Nanobody designs against a Bacillota Gfo/Idh/MocA-like oxidoreductase N-terminal domain-containing protein

Target sequence: MINFGIIGAGNIANRFADSLSHFKDANLYAVACRGIEKAAAFQRKHPCQLIYDDYDELLSNKDIDIVYIAVPHGFHYLWISKALKKGKAVLCEKPATLNAEQMKSAK

Starting nanobody, numbered sequentially along the chain: QVQLQESGGGLVQAGGSLRLSCKASGITSNIIIVTWYRQAPGKERELVALIIGNVFPGTVDSVKGRFTISRDNVQNTVYLEMNNLKPEDTAVYYCNAFIGSSPDDYWGQGTQVTVSS

This is the structural model for those sequences.
């Protein structure tokens, strides 16, 4: 079982959650948004165990293996760096400049 | 414009192997989620495998251990390696790409896989 966390709740996050629902060995574990009401709405649409309004709290959850980061472009490197320091594998919608660093952390 | 082209289908005896390719062209942004579907005659299209970035390759239970999905970012190609093929794997196989900047998915035209007993 692989536990996924999502940071952000945009169009790609919804599609990502839909895709995961087809696989028994993938679990949408948690989602974090800049507002608990937005996270709750996402949870009603895409069932998951936990919701957060604090990205650092999601990243501190030891049961999460992979984090999909869908934050605004100017914050990508901040949240990718934090996720990698917490031992998470990272999936990001703009991976071109991050592929080498992500491969280092995926072991 | 983004276009997907499947190849590698054909006729094979049960127990045989095929490698399907989904080559993407016209890409102006990253393909984030690539999914293989299949549709047998008289049945609904069903998801078979997906790959999310380079992080999560997944297959459904019915093909787990027999099918493997992988991605070559240099070639912009996703592969579906199908081993130990069974007659029930007979279908048209389609690749699908979801790119977060687009409201719609992109679909290939499909490639026929026929497994004889």
């Amino acid at each position: 079982m692989i536990n996924f966390g999502i940071i952000g709740a945009g169009n790609i996050a919804n599609r990502f959650a839909d895709s995961l629902s087809h696989f028994k060995d993938a679990n949408l574990y948690a989602v974090a948004c800049r507002g608990i009401e937005k996270a709750a709405a996402f949870q009603r649409k895409h069932p998951c165990q936990l919701i957060y309004d604090d990205y650092d709290e999601l990243l501190s959850n030891k049961d999460i293996d992979i984090v999909y980061i869908a934050v605004p472009h100017g914050f990508h490197y901040l949240w990718i760096s934090k996720a990698l320091k917490k031992g998470k594998a990272v999936l990001c919608e703009k991976p071109a400049t991050l592929n080498a660093e992500q491969m280092k952390s995926a072991k | 414009q983004v276009q997907l082209q499947e190849s590698g289908g054909g006729l094979v005896q049960a127990g045989g192997s095929l490698r399907l390719s989904c080559k993407a062209s016209g890409i102006t942004s990253n393909i984030i989620i690539v999914t293989w579907y299949r549709q047998a005659p008289g049945k609904e299209r069903e998801l078979v495998a997906l790959i999310i970035g380079n992080v999560f390759p997944g297959t459904v239970d019915s093909v787990k251990g027999r099918f493997t999905i992988s991605r070559d970012n240099v070639q912009n190609t996703v592969y579906l390696e199908m081993n130990n093929l069974k007659p029930e794997d007979t279908a048209v196989y389609y690749c699908n790409a979801f790119i977060g900047s687009s409201p719609d998915d992109y679909w290939g035209q499909g490639t026929q896989v026929t497994v004889s007993s």

All structures and binding effects described here are computed, not measured.

1. The first design changes S29D and I33M in CDR1 and V55L in CDR2. The starting nanobody has no reliable pose, so the old residues have no assignable contacts. The design ranks higher and becomes the incumbent. Asp29 forms a salt bridge with target Lys94, Met33 lies against the target helix at Phe16 and Ser19, and Leu55 meets target strand residues Ile66, Ala89 and Leu91. Added charge pairing and hydrophobic reach may both help, but their effects cannot be separated.

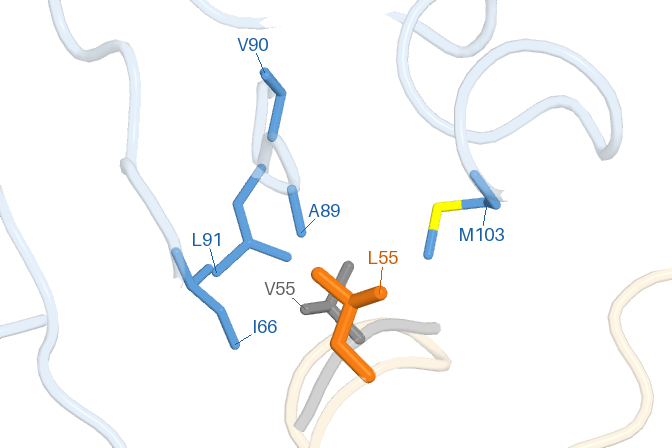
V55L near target Ile66, Ala89 and Leu91, with the old side chain gray, the new one orange and target residues blue. Only one of the repeated predictions is pictured each time, with dashes for its possible hydrogen bonds; the discussion ignores those that don't recur across predictions.

2. Next come N30V in CDR1 and F98Y and S102D in CDR3. Asn30 hydrogen-bonds to the backbone of the target's Cys92–Lys94 loop, Phe98 rests on target Ile12, Arg15 and Phe16, and the Ser102 backbone bonds to Arg15. Predicted affinity falls sharply, and the incumbent stays. No credible pose remains. Valine cannot make asparagine's side-chain hydrogen bonds, and tyrosine brings a hydroxyl to a largely nonpolar patch, but any of the changes could be responsible.

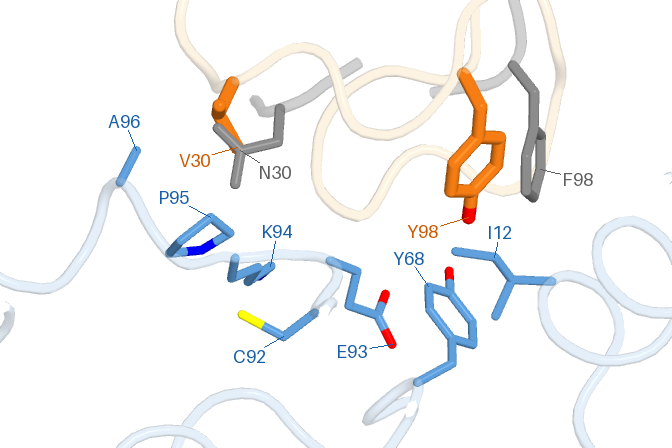
N30V and F98Y, with target Ile12, Tyr68 and the Cys92–Ala96 stretch.

3. G53R adds a long side chain in CDR2, where glycine only grazes target Leu91. The design is predicted to bind more tightly and is carried forward. Arg53 lies along Leu91 and hydrogen-bonds to the target Cys92 backbone, plausibly using both its aliphatic stem and its polar tip. Binder Val60 now meets target Phe23 and binder Ser101 bonds to Glu93, while the Asp29 salt bridge and some of Asn30's hydrogen bonds disappear.

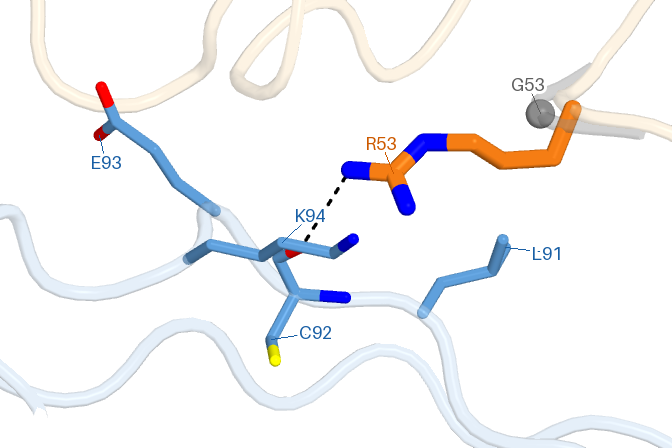
G53R beside target Leu91, Cys92, Glu93 and Lys94.

4. V34T, P57T and S102T place a threonine in each CDR. Val34 and Pro57 have no consistent target contact, and Ser102 bonds through its backbone to target Arg15. This design ranks higher and takes over as incumbent. Thr34 and Thr57 also stay off the target, Thr102 keeps the backbone bond, and the hydrogen bonds from binder Arg53 and Ser101 are lost. The contacts do not explain the gain.

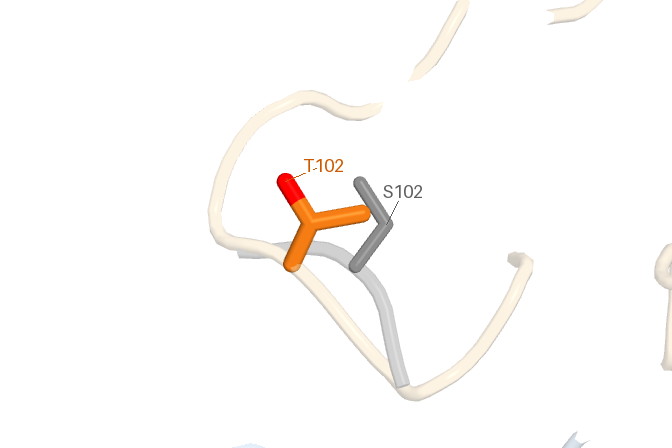
S102T, with no target residue close enough to be drawn.

5. N30E in CDR1 is combined with T102E and P103W in CDR3. Asn30 now only brushes target Lys94 and Pro95, while Thr102 bonds to target Arg15 and Pro103 lightly touches it. The design is predicted to bind more weakly and is set aside. Trp103 reaches target Ile12, Tyr68 and Glu93, but Glu30 makes no lasting contact, the backbone bond at 102 goes, and binder Phe98 loses Tyr68. Placing Glu102 near the target's like-charged Glu93 may add to the cost.

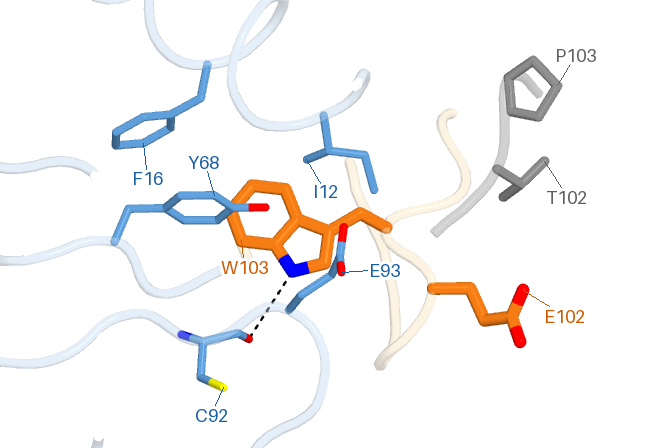
P103W and T102E near target Ile12, Tyr68 and Glu93, with the old binder laid onto the new pose.

6. G58S changes a CDR2 glycine that just reaches target Phe23. Predicted affinity is essentially unchanged, so the incumbent stands. Ser58 sits against Phe23 and hydrogen-bonds to target Asp25, and binder Arg53 regains its bond to the Cys92 backbone. These added contacts bring no clear benefit in this background.

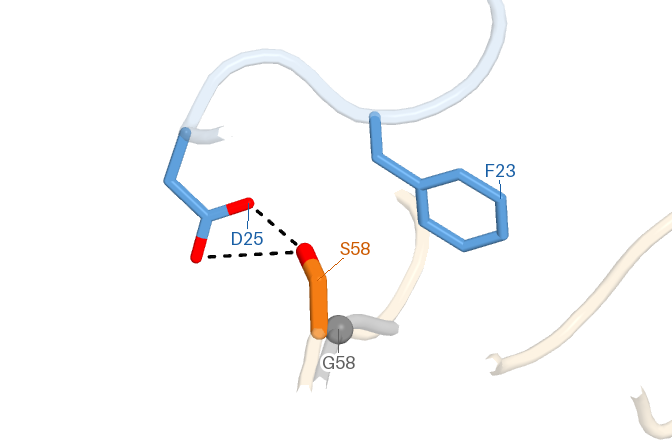
G58S next to target Phe23 and Asp25.

7. I52L alters a CDR2 residue lying against target Phe4, Phe16 and Leu91. Predicted affinity rises, and the change is kept. Leucine has the same partners, so its different branching probably fits better between the target's helix and strands. Nearby, binder Ile32 gains Leu91, the Gly100 backbone bonds to target Tyr68, and Ser101 bonds to Glu93, although binder Phe98 gives up Phe16 and Tyr68.

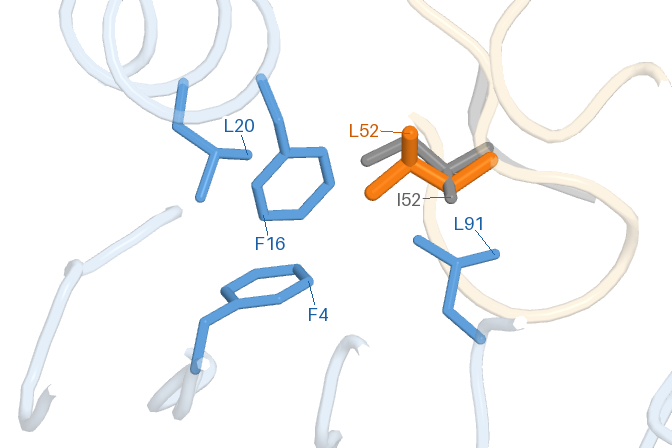
I52L among target Phe4, Phe16, Leu20 and Leu91.

8. D29Y replaces a CDR1 aspartate that by now only skims target Lys94. The design ranks about level with the incumbent and is not adopted. Tyr29 makes glancing contact with target Lys94 and Ala96, and binder Ile32 loses Leu91. Exchanging a charge for a ring to so little effect suggests that this position is peripheral.

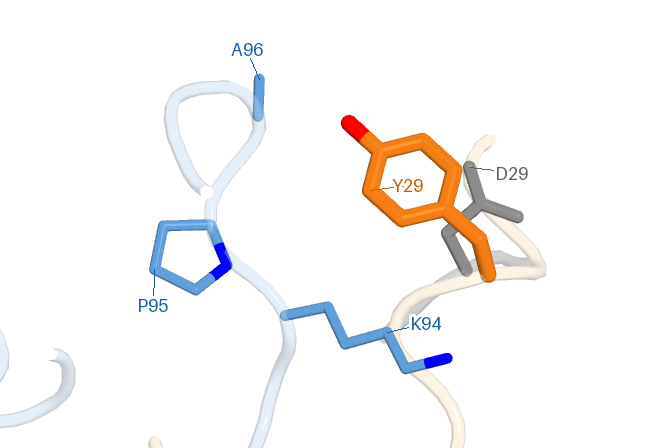
D29Y near target Lys94, Pro95 and Ala96.

9. L52V shortens the binder side chain that contacts target Phe4, Phe16 and Leu91. The design is predicted to bind much more weakly, so leucine stays. Val52 retains only Leu91, and binder Gly100 loses its bond to target Tyr68. Valine is apparently too short to reach the phenylalanines, leaving this hydrophobic site underfilled.

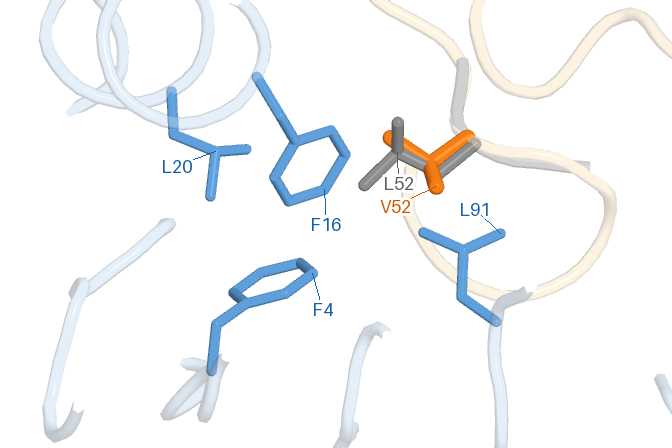
L52V with target Phe4, Phe16, Leu20 and Leu91.

10. F56L removes a CDR2 ring that rests on target Ile2, Phe4, Asp25 and Ala26. This is expected to reduce affinity greatly, and the change is dropped. Leu56 keeps Ile2 and Phe4 but trades the others for Phe23, and the pose shifts. Binder Met33 and Leu52 also pick up Phe23, while Leu52 loses Phe16 and binder Leu55 loses Ile66. The broad ring seems to hold CDR2 in register on the target strands.

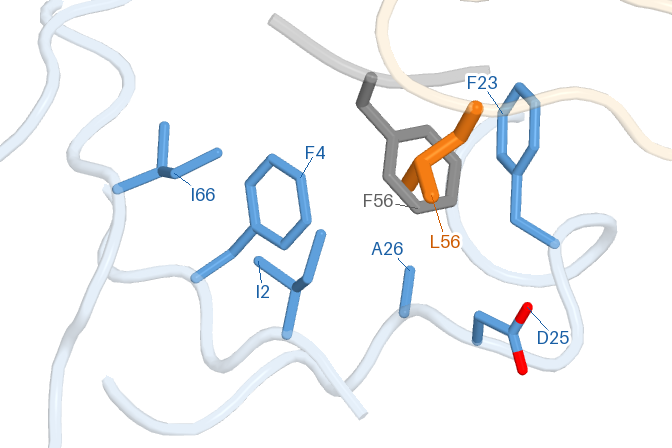
F56L among target Ile2, Phe4, Phe23, Asp25 and Ala26.

11. L52F, F98Y and G100A are made together. Leu52 occupies its site on target Phe4, Phe16 and Leu91, Phe98 contacts target Ile12 and Arg15, and the Gly100 backbone bonds to target Tyr68. The design ranks far lower and is discarded. It has no dependable pose to inspect. Crowding at 52 or 100 is possible, and F98Y also appeared in design 2, which likewise lost its pose, but none of these changes is isolated.

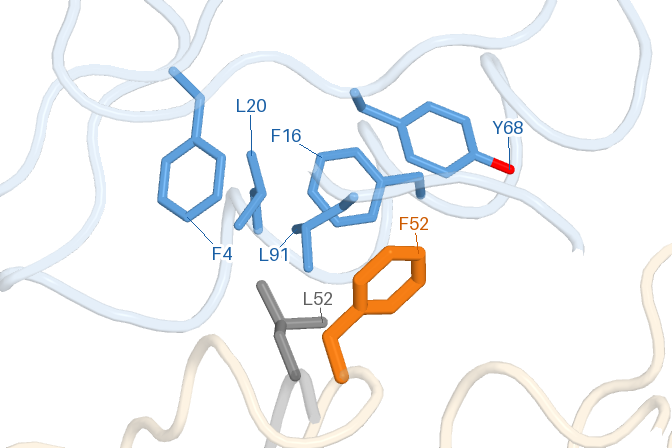
L52F with target Phe4, Phe16, Leu20, Tyr68 and Leu91.

12. D29Y, L52W and L55F introduce aromatic side chains. Asp29 grazes target Lys94, Leu52 contacts Phe4, Phe16 and Leu91, and Leu55 covers Ile66, Ala89 and Leu91. Predicted affinity falls steeply, leaving the incumbent in place. The pose moves: Trp52 lies on target Ile12, Arg15, Phe16 and Tyr68, Phe55 keeps only Leu91, and Tyr29 has no stable partner. Since D29Y alone was neutral, excess bulk at 52, 55 or both is the likelier cause.

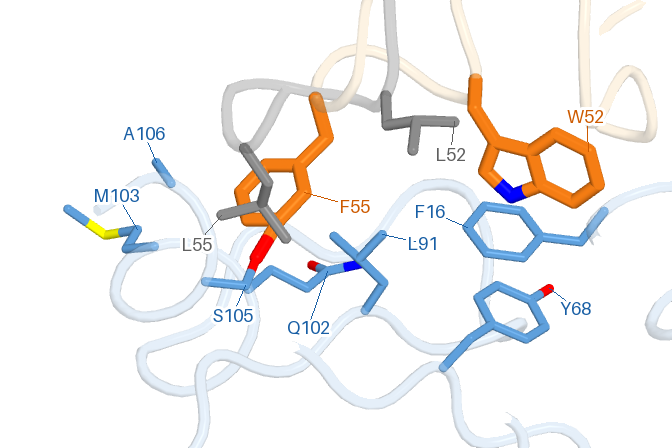
L52W and L55F, with target residues including Phe16, Tyr68, Leu91 and Met103.

13. D105Y replaces the CDR3 aspartate that forms a salt bridge with target Arg15. The design ranks lower and is not retained. Tyr105 still lies against the arginine, but a neutral ring evidently does not make up for the lost charge pair.

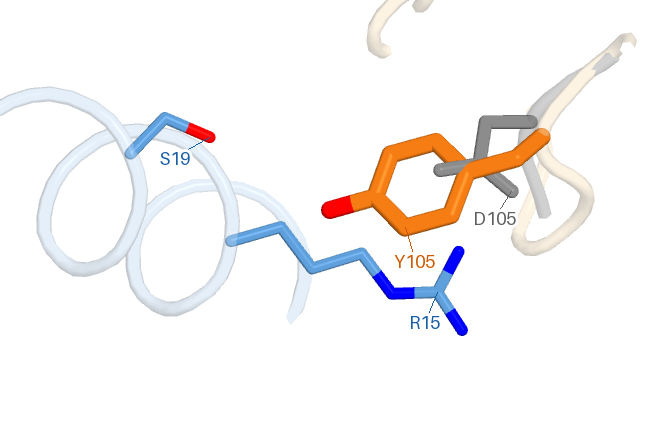
D105Y beside target Arg15 and Ser19.

14. G58S returns, now in the Leu52 background, with Gly58 again in slight contact with target Phe23. The design is predicted to bind more tightly and becomes the incumbent. As in design 6, Ser58 meets Phe23 and hydrogen-bonds to target Asp25. The backgrounds differ only at 52, so leucine may seat CDR2 in a way that lets serine contribute, though the contacts do not show how.

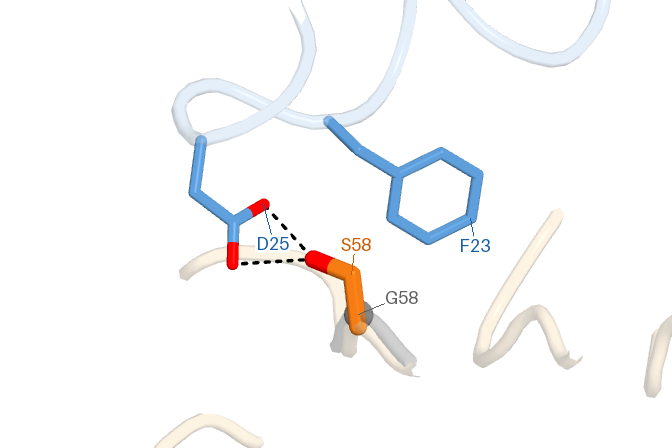
G58S in the Leu52 background, with target Phe23 and Asp25.

15. D29N and I32D in CDR1 accompany S58R in CDR2. Asp29 has no persistent contact, Ile32 sits on target Tyr68, Leu91 and Cys92, and Ser58 engages target Phe23 and Asp25. The design ranks much lower, and the incumbent holds. No convincing pose is found. Forcing a carboxylate into Ile32's nonpolar site is a plausible cause, but arginine may also be too large at 58.

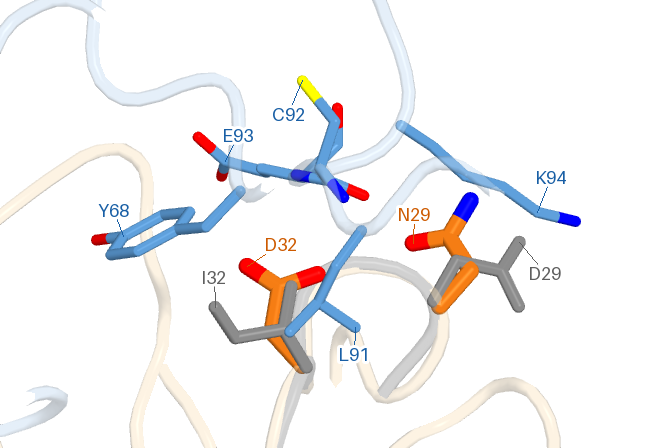
I32D and D29N near target Tyr68, Leu91 and Cys92, with the variant laid onto the earlier design's pose.

16. L50I and L52Y in CDR2 are combined with F98M in CDR3. Leu50 contacts target Ser19 and Phe23, Leu52 contacts Phe4, Phe16 and Leu91, and Phe98 contacts Ile12 and Arg15. The changes are expected to reduce affinity severely and are not kept. Ile50 loses Ser19, and Met98 exchanges Ile12 for Phe16. Tyr52 gains target Leu20 and a hydrogen bond to Ser19 but leaves Phe4. The framework suffers too, as binder Tyr37 loses its bond to Arg15 and Leu47 loses Phe23. An oversized residue at 52 would fit these losses, though the blame may be shared.

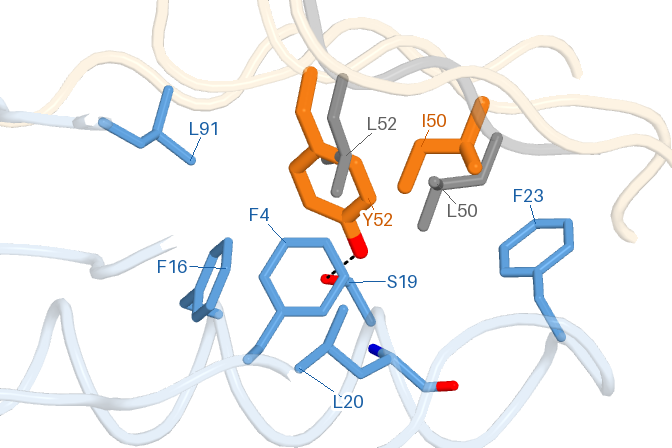
L52Y and L50I, with target Phe4, Phe16, Ser19, Leu20, Phe23 and Leu91.

The best design overall is design 14, which carries S29D, I33M, V34T, I52L, G53R, V55L, P57T, G58S and S102T. It ranks far above the start and has a confidently predicted interface.

Final sequence: QVQLQESGGGLVQAGGSLRLSCKASGITDNIIMTTWYRQAPGKERELVALILRNLFTSTVDSVKGRFTISRDNVQNTVYLEMNNLKPEDTAVYYCNAFIGSTPDDYWGQGTQVTVSS

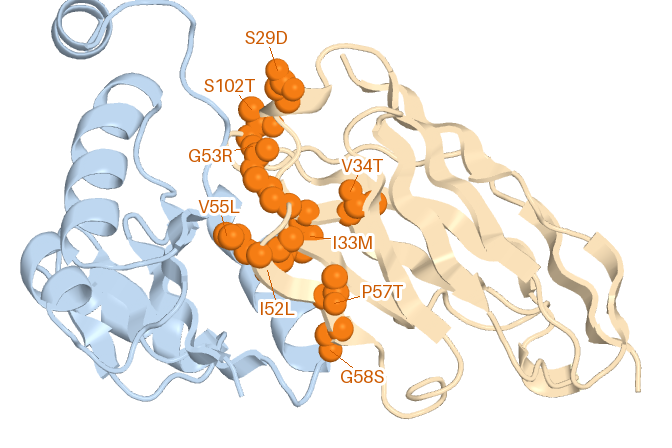
The whole final complex, with the target pale blue, the binder pale orange and side chains that differ from the start as orange spheres.

The predictions favor a closely fitted hydrophobic CDR2 against the target's strands and adjoining helix. Binder position 52 does best with leucine on target Phe4, Phe16 and Leu91, and 56 prefers phenylalanine to leucine on Ile2 and Phe4. Leu55, Ile32 and Met33 extend this nonpolar surface, Phe98 covers target Ile12 and Arg15, and Leu47, Leu50 and Val60 surround target Phe23, although none of these was tested alone.

Around that core, the models favor an aspartate at 105 for target Arg15, an arginine at 53 along target Leu91, and, with Leu52 present, a serine at 58 for target Asp25. Binder Tyr37 also bonds to Arg15, and binder Asp61 pairs with target Lys24. Position 29 appears tolerant.

The clearest things to avoid are shrinking 52 or 56 and removing the charge at 105. Aromatics at 52 or 55, tyrosine at 98 and aspartate at 32 also look unfavorable, but that evidence comes only from combined changes.